Q: The target is the sulfur carrier protein ThiS from Bacteroidales.

Target sequence: MVMTDVFFMYYVMKIEINGKEIVVEGDSITIGDLLSNCGIDGKGRAVAVGNRVVPKREWQEFIVEDGMKVTVIKAVCGG

Starting nanobody, numbered sequentially along its chain: DVQLQASGGGSVQAGGSLRLSCVASQNTSDFVYMGWYRQVPGSQRERVALIFDDSPIYAGSVEGRFTISRDNAKNSIYLQMNNLKPEDSAVYYCRAYDYGNYWGQGTQVTVSS

Predicted complex (target, then binder):
């Protein structure tokens, strides 16, 4: 084996956001970076992964895994 | 300080079944998600199944044959492996995620033709 395999491997993830599948390079991504890479402004938004609402203070630490479903919704002003 | 103890591996003929268990040192509901991974020597560890809340995710190669489940009363997750194939042979590891990664020791699964 001369030149391999390692050079032609890169990790991609398929993550569903609001019912649409997106492809993300890498083997992990935080919610914060996911929103930034998709051009989604986090202000006034709530984020759930599966059925779990993830508080904004955890967005920069919560790791989204390949195949997860992310829901981004507007926070409802119903005060 | 989190400890995960994986067990249930063994040798089985193709078409057979095994059930892996992973016991955590704390309540499994305290983790954000947990999963099963496997590794063949010389290869990267690959995800087999992941569970968080009630939303399991499977690798395509095992979907329909493997089932991940959680029993919080026993601080455990399980992997029921049915219709095993020789390509399922690997060391299987459980993982727990809570903003840090915790890995159990491996349990060997060997499926013979």
């Amino acid at each position: 084996m001369v030149m391999t395999d390692v050079f032609f491997m890169y990790y991609v993830m398929k993550i569903e956001i609001n019912g649409k599948e997106i492809v993300v390079e890498g083997d992990s991504i935080t919610i914060g970076d996911l929103l930034s890479n998709c051009g989604i402004d986090g202000k006034g938004r709530a984020v759930a992964v599966g059925n779990r609402v993830v508080p904004k203070r955890e967005w920069q630490e919560f790791i989204v895994e390949d195949g997860m479903k992310v829901t981004v919704i507007k926070a409802v002003c119903g005060g | 300080d989190v400890q995960l103890q994986a067990s249930g591996g063994g040798s089985v003929q193709a078409g057979g079944s095994l059930r892996l268990s992973c016991v955590a040192s704390q309540n499994t509901s305290d983790f954000v998600y947990m999963g099963w991974y496997r590794q063949v020597p010389g290869s990267q560890r690959e995800r087999v199944a992941l569970i968080f809340d009630d939303s399991p995710i499977y690798a395509g190669s095992v979907e329909g044959r493997f089932t991940i489940s959680r029993d919080n009363a026993k601080n455990s997750i399980y992997l029921q492996m049915n219709n095993l194939k020789p390509e399922d042979s690997a060391v299987y590891y459980c993982r727990a995620y809570d903003y840090g990664n915790y890995w159990g020791q491996g349990t060997q699964v060997t499926v013979s033709s």

A: Every structure and outcome here is computed, and none rests on measured binding.

Q: I'm thinking about Asp53 to Ala, Ile57 to Arg and Tyr97 to Leu for the binder. Worth it?

A: Probably not; binding is predicted to fall sharply. In the starting design, Asp53 hydrogen-bonds to the backbone of target Arg52, and Tyr97 to the backbone of target Glu61 and Ile63. Ala and Leu side chains cannot make such bonds, while Ile57 only grazes the target. The mutant has no reliable placement, so the blame cannot be divided.

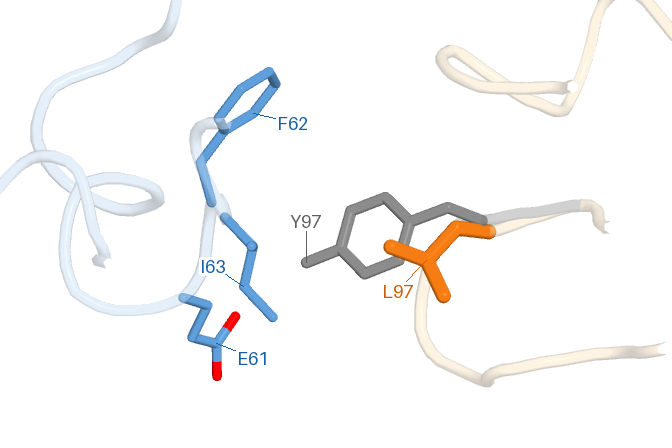
Binder Tyr97 to Leu, overlaid on the earlier pose near target Glu61, Phe62 and Ile63, with the old side chain gray, the new one orange and target residues blue. Each close-up shows one of several predicted models, with close polar atoms joined by dashes; the description keeps to bonds found in a majority of the models.

Q: True or false: Tyr33 to His strengthens binding.

A: False; predicted binding gets weaker. Tyr33, in CDR1, hydrogen-bonds to target Glu65 and the Ile63 backbone, and lies against Glu65 and Met68. The mutant's position is uncertain, but the shorter His probably cannot reach the same partners.

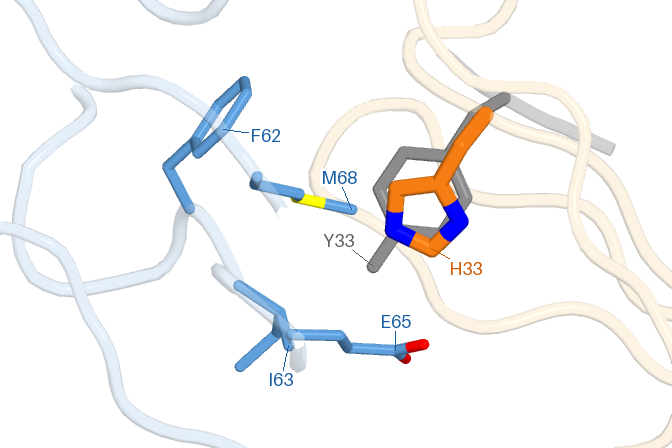
Binder Tyr33 to His beside target Phe62, Ile63, Glu65 and Met68.

Q: Is Ser29 to Thr with Ile57 to Val harmful or helpful to the complex?

A: Harmful, by prediction. Ser29 has no lasting contact, and Ile57 just brushes target Asp66, Gly67 and Met68. Such light contacts do not explain the loss, and the mutant gives no dependable structure to inspect.

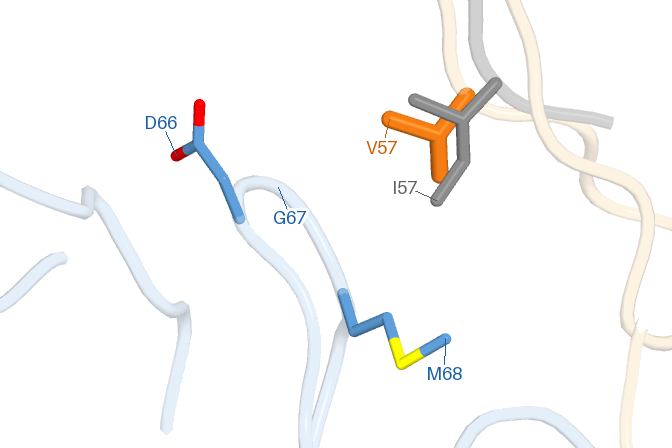
Binder Ile57 to Val beside target Asp66, Gly67 and Met68.

Q: I'm curious whether Leu50 to Lys, Asp53 to Gln and Tyr97 to Trp leave the target bound more firmly.

A: No, much less firmly in the prediction. Leu50, in CDR2, rests against target Glu65, and the other two residues bond to target backbone. Trp lacks the Tyr hydroxyl and Gln is longer than Asp, so either might disturb those bonds, but the new contacts are unresolved.

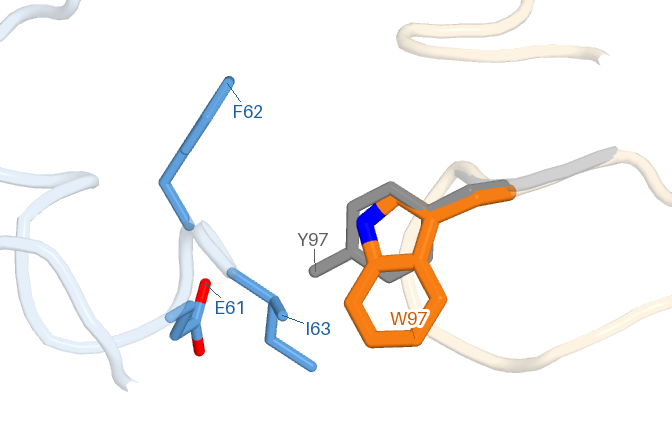
Binder Tyr97 to Trp, overlaid on the earlier pose near target Glu61, Phe62 and Ile63.

Q: Would Asp53 to Trp, Ser55 to Asp and Tyr99 to Arg be worth making?

A: Probably not; a drop in binding is expected. Tyr99, in CDR3, hydrogen-bonds to target Glu58 and lies against Glu58, Glu61 and Phe62. Arg might seem suited to those acids, but it gives up the ring, while Trp53 adds considerable bulk. Ser55 has no steady contact to lose. With no clear binding position, the cause stays open.

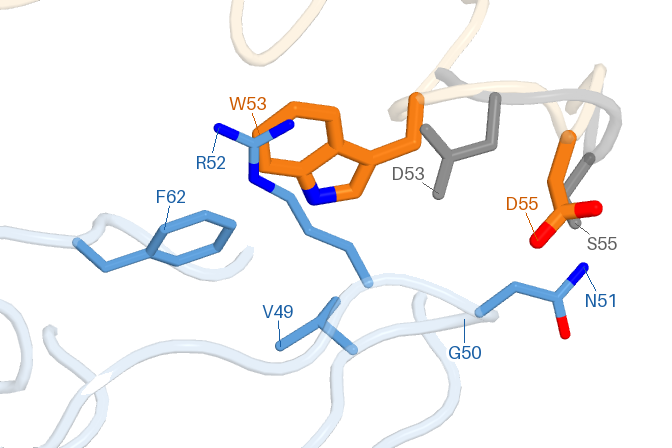
Binder Asp53 to Trp and Ser55 to Asp, overlaid on the earlier pose near target Gly50, Asn51 and Arg52.

Q: True or false: Phe52 to Arg, Ile57 to Val and Arg95 to Tyr strengthen binding.

A: False; modelled binding is far weaker, with no settled arrangement. The mutations put a charge where Phe52 covers target Val49, Gly50 and Met68, and remove the salt bridge from Arg95 to target Glu65. Either could be costly. The starting sequence remains the working design.

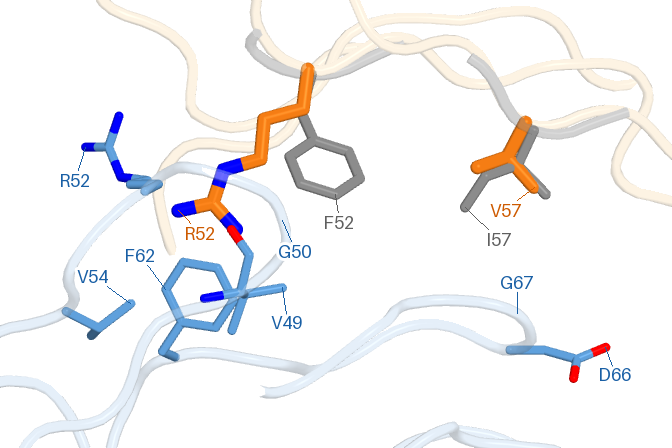
Binder Phe52 to Arg and Ile57 to Val, overlaid on the earlier pose near target Val49, Gly50, Asp66 and Gly67.

Q: Are Val32 to Ile and Asp53 to Thr harmful or helpful together?

A: They are predicted to help, and both enter the working design. Ile32 keeps Val's contacts with target Arg52 and Phe62, and its extra carbon may fill the space better. Thr53 trades the bond to the target Arg52 backbone for one to Asn51. Framework Arg47 also comes to rest against target Asp66. Neither mutation can take the credit alone.

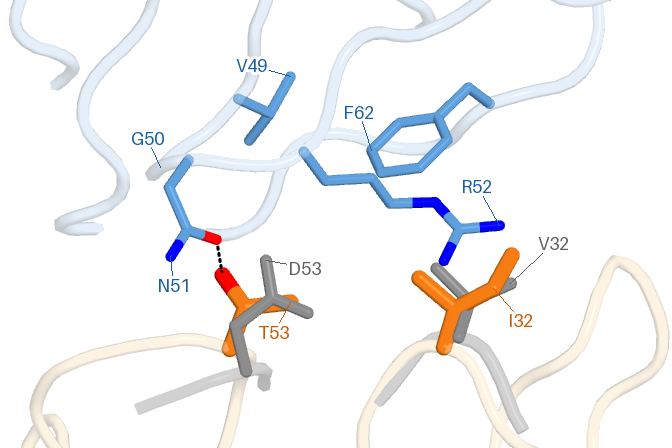
Binder Val32 to Ile and Asp53 to Thr beside target Asn51, Arg52 and Phe62.

Q: Do Tyr33 to His and Phe52 to Leu hold the target more firmly than the working design does?

A: No, far less firmly, according to the prediction. His33 already loses ground alone, and Leu52 removes a ring that now touches target Val49, Arg52 and Met68. The mutant cannot be placed with confidence, so Leu's share is unknown.

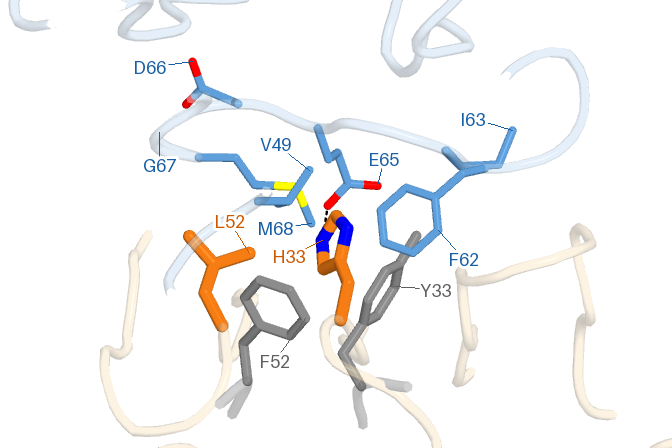
Binder Tyr33 to His and Phe52 to Leu beside target Val49, Ile63, Glu65 and Met68.

Q: I'm considering Phe52 to Tyr. Worth it?

A: Probably, yes. A large gain in binding is predicted, and Tyr52 joins the working design. The ring stays on target Val49 and Met68, touches Gly50 in place of Arg52, and adds a hydrogen bond to the Lys69 backbone. The hydroxyl is the only chemical difference, so it likely anchors a ring that already suits this nonpolar patch.

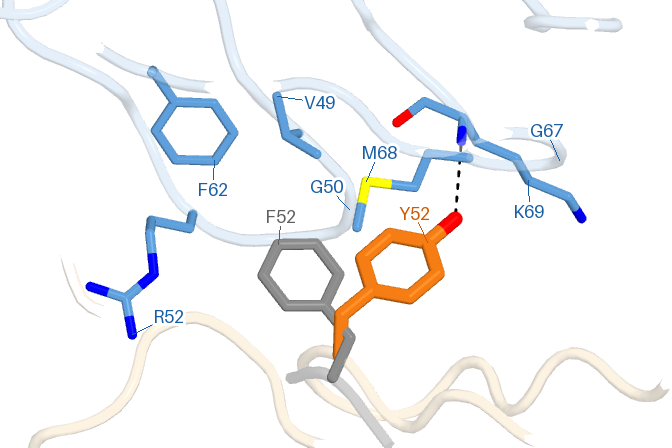
Binder Phe52 to Tyr beside target Val49, Gly50, Met68 and Lys69.

Q: True or false: Tyr52 to Asp, Arg95 to Lys and Tyr99 to His strengthen binding.

A: False; computed binding falls steeply. Asp52 offers a short, charged side chain to the target's Val49 and Met68 patch. Lys95 keeps the charge but not the shape that pairs with target Glu65, and His99 may fall short of target Glu58. These remain guesses, since no trustworthy complex emerges.

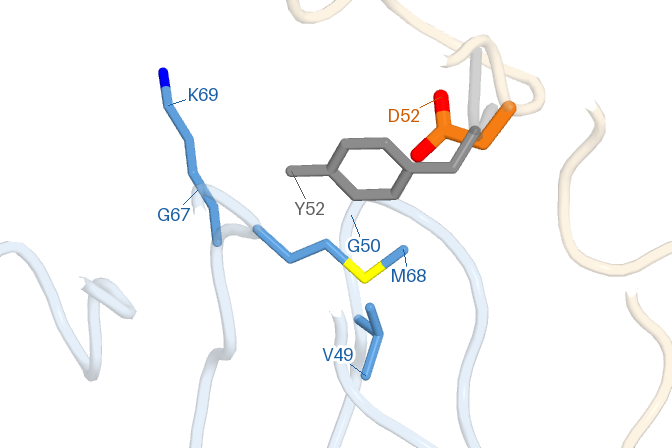
Binder Tyr52 to Asp, overlaid on the earlier pose near target Val49, Gly50, Met68 and Lys69.

Q: Is Ile32 to Tyr harmful or helpful?

A: Harmful, in the prediction. Tyr32 keeps the contacts with target Arg52 and Phe62 and adds a hydrogen bond to Glu58, so the contacts alone do not explain it. Binder Tyr99 already bonds to that glutamate, and the two rings may compete for room.

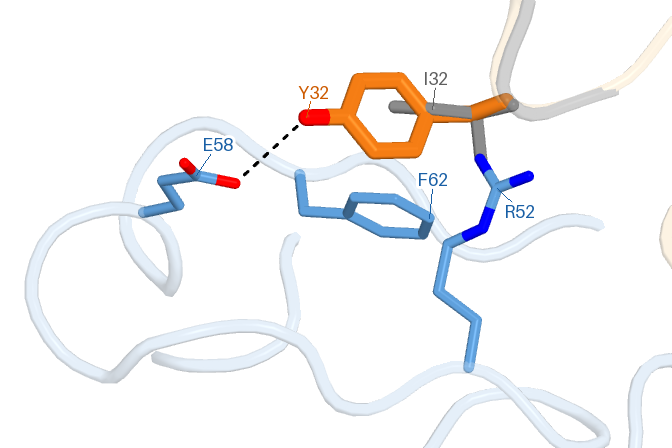
Binder Ile32 to Tyr beside target Arg52, Glu58 and Phe62.

Q: I'd like to know whether Tyr99 to Leu leaves the target more firmly bound.

A: No, the predicted hold is much weaker. Leu99 still touches target Glu61 and Phe62 but loses both the hydrogen bond and the packing with Glu58. Elsewhere, binder Arg47 gains a salt bridge to target Glu65, and Leu50 loses contact with it. Leaving Glu58 without a partner is a plausible cost.

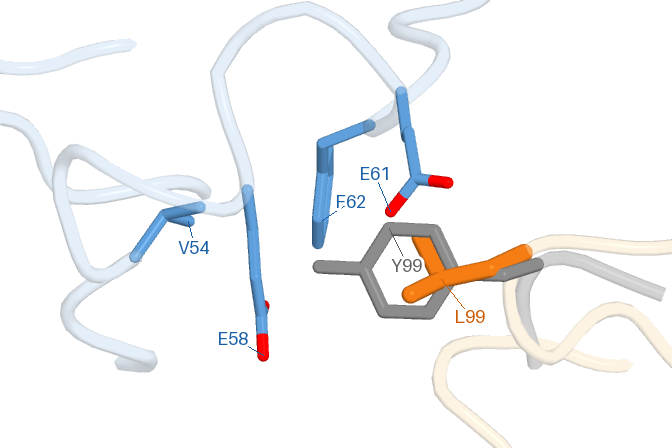
Binder Tyr99 to Leu beside target Glu58, Glu61 and Phe62.

Q: What about Ile32 to Val, Tyr33 to His and Thr53 to Asp? Worth it?

A: Probably not; binding is expected to fall a long way. Thr53 by now only skims target Asn51, but the mutant undoes the earlier helpful pair and also removes Tyr33, with its bonds to target Ile63 and Glu65. Like the other His33 mutants, it has no definite position on the target.

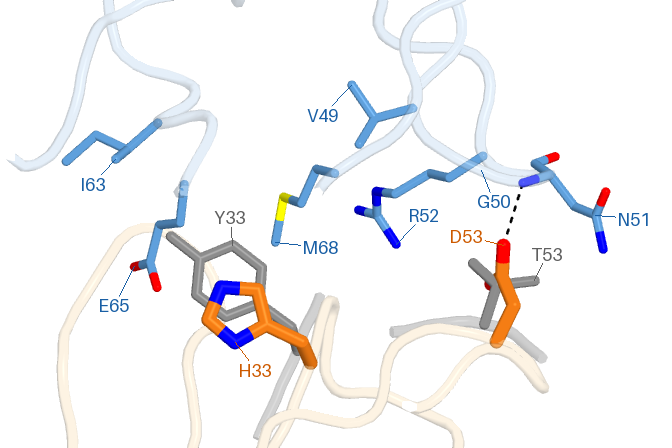
Binder Tyr33 to His and Thr53 to Asp beside target Asn51, Arg52, Ile63 and Glu65.

Q: True or false: Phe31 to Ile with Tyr99 to Met strengthens binding.

A: False; predicted binding is much weaker. Position 31 grazes target Arg52 either way. Met99 behaves like Leu99, keeping target Glu61 and Phe62 but releasing Glu58, with the same shifts at binder Arg47 and Leu50. The resemblance points to position 99, though it does not clear Ile31.

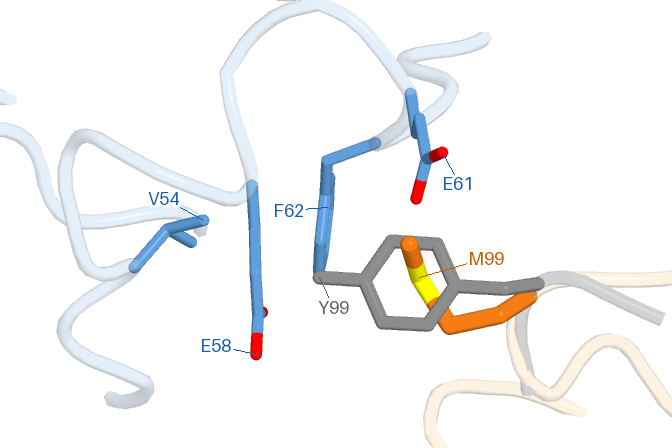
Binder Tyr99 to Met beside target Glu58, Glu61 and Phe62.

Q: Does Leu50 to Arg harm or help the complex?

A: It is predicted to do great harm. Leu50 lies against target Glu65, so a salt bridge might seem possible, yet the mutant finds no convincing fit. Binder Tyr33 and Arg95 already engage that glutamate, and another long, positive side chain may crowd them.

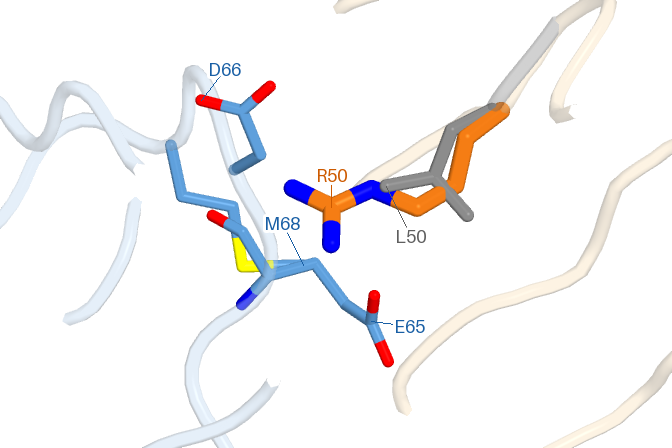
Binder Leu50 to Arg, overlaid on the earlier pose near target Glu65, Asp66 and Met68.

Q: I'm curious whether Ser29 to Thr, Ile32 to Tyr and Tyr99 to Leu bind the target more firmly than the working design.

A: Yes, more firmly by prediction, and all three are carried forward. Tyr32 hydrogen-bonds to target Glu58 and spreads over Arg52, Val54, Glu58 and Phe62, while Leu99 sits against Glu58, Glu61 and Phe62. The backbones of binder Thr29 and Phe31 now bond to target Arg52. Binder Tyr33 reaches target Phe62 and Arg47 forms a salt bridge with Glu65, though framework Gln44 loses its bond to target Tyr11.

Tyr32 and Leu99 each do worse alone. Perhaps Leu makes room for Tyr32, which takes over the bond to Glu58, but Thr29's part cannot be separated out.

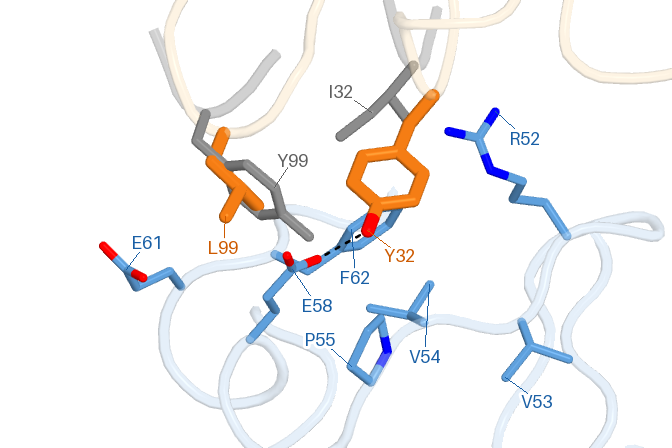
Binder Ile32 to Tyr and Tyr99 to Leu beside target Arg52, Val54, Glu58 and Phe62.

Q: I'm thinking about Tyr32 to Asp. Worth it?

A: Probably not; a large loss of binding is predicted. Asp32 forms a salt bridge with target Arg52 and still touches Phe62, but loses Val54 and Glu58. The charge pair apparently cannot replace the ring's coverage, and Glu58 again lacks a hydrogen bond from the binder.

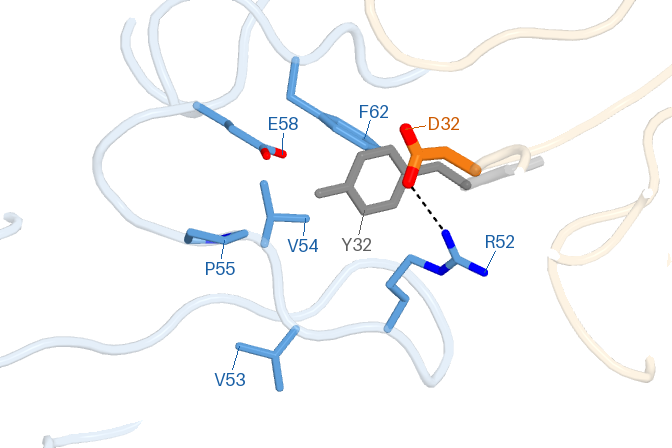
Binder Tyr32 to Asp beside target Arg52, Val54, Glu58 and Phe62.

Q: Which design comes out best overall?

A: The one carrying Thr29, Tyr32, Tyr52, Thr53 and Leu99. It is predicted to bind far better than the start, with a confidently modelled interface.

Final sequence: DVQLQASGGGSVQAGGSLRLSCVASQNTTDFYYMGWYRQVPGSQRERVALIYTDSPIYAGSVEGRFTISRDNAKNSIYLQMNNLKPEDSAVYYCRAYDLGNYWGQGTQVTVSS

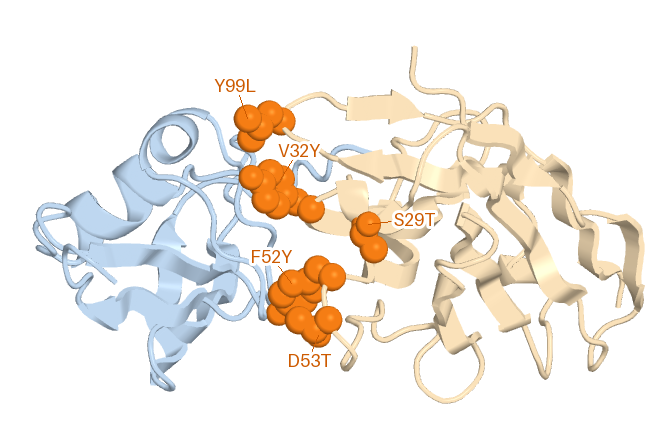
The whole final complex, with the target pale blue, the binder pale orange and side chains that differ from the start as orange spheres.

Q: What does this target want from a binder?

A: The predictions favor tyrosines that cover its surface while making hydrogen bonds. Binder Tyr52, the clearest single gain, lies on target Val49 and Met68 and bonds to the Lys69 backbone. Tyr33 links target Ile63 and Glu65. Tyr97 bonds to the backbone of target Glu61 and Ile63, though it is never varied alone.

Target Glu58 appears to want one tyrosine partner, from binder position 99 or 32, rather than two or none. The best arrangement has Tyr32 beside nonpolar Leu99, with Thr29 and Phe31 holding target Arg52 through their backbones. Around target Glu65, it keeps Arg47 and Arg95 for salt bridges and Leu50 for packing, while Thr53 and Ile57 lie against neighboring target loops.

The predictions argue against His33, Arg50 and Asp32, even where a new charge looks complementary. They also caution against judging positions 32 and 99 separately, since mutations that lose alone can gain in combination.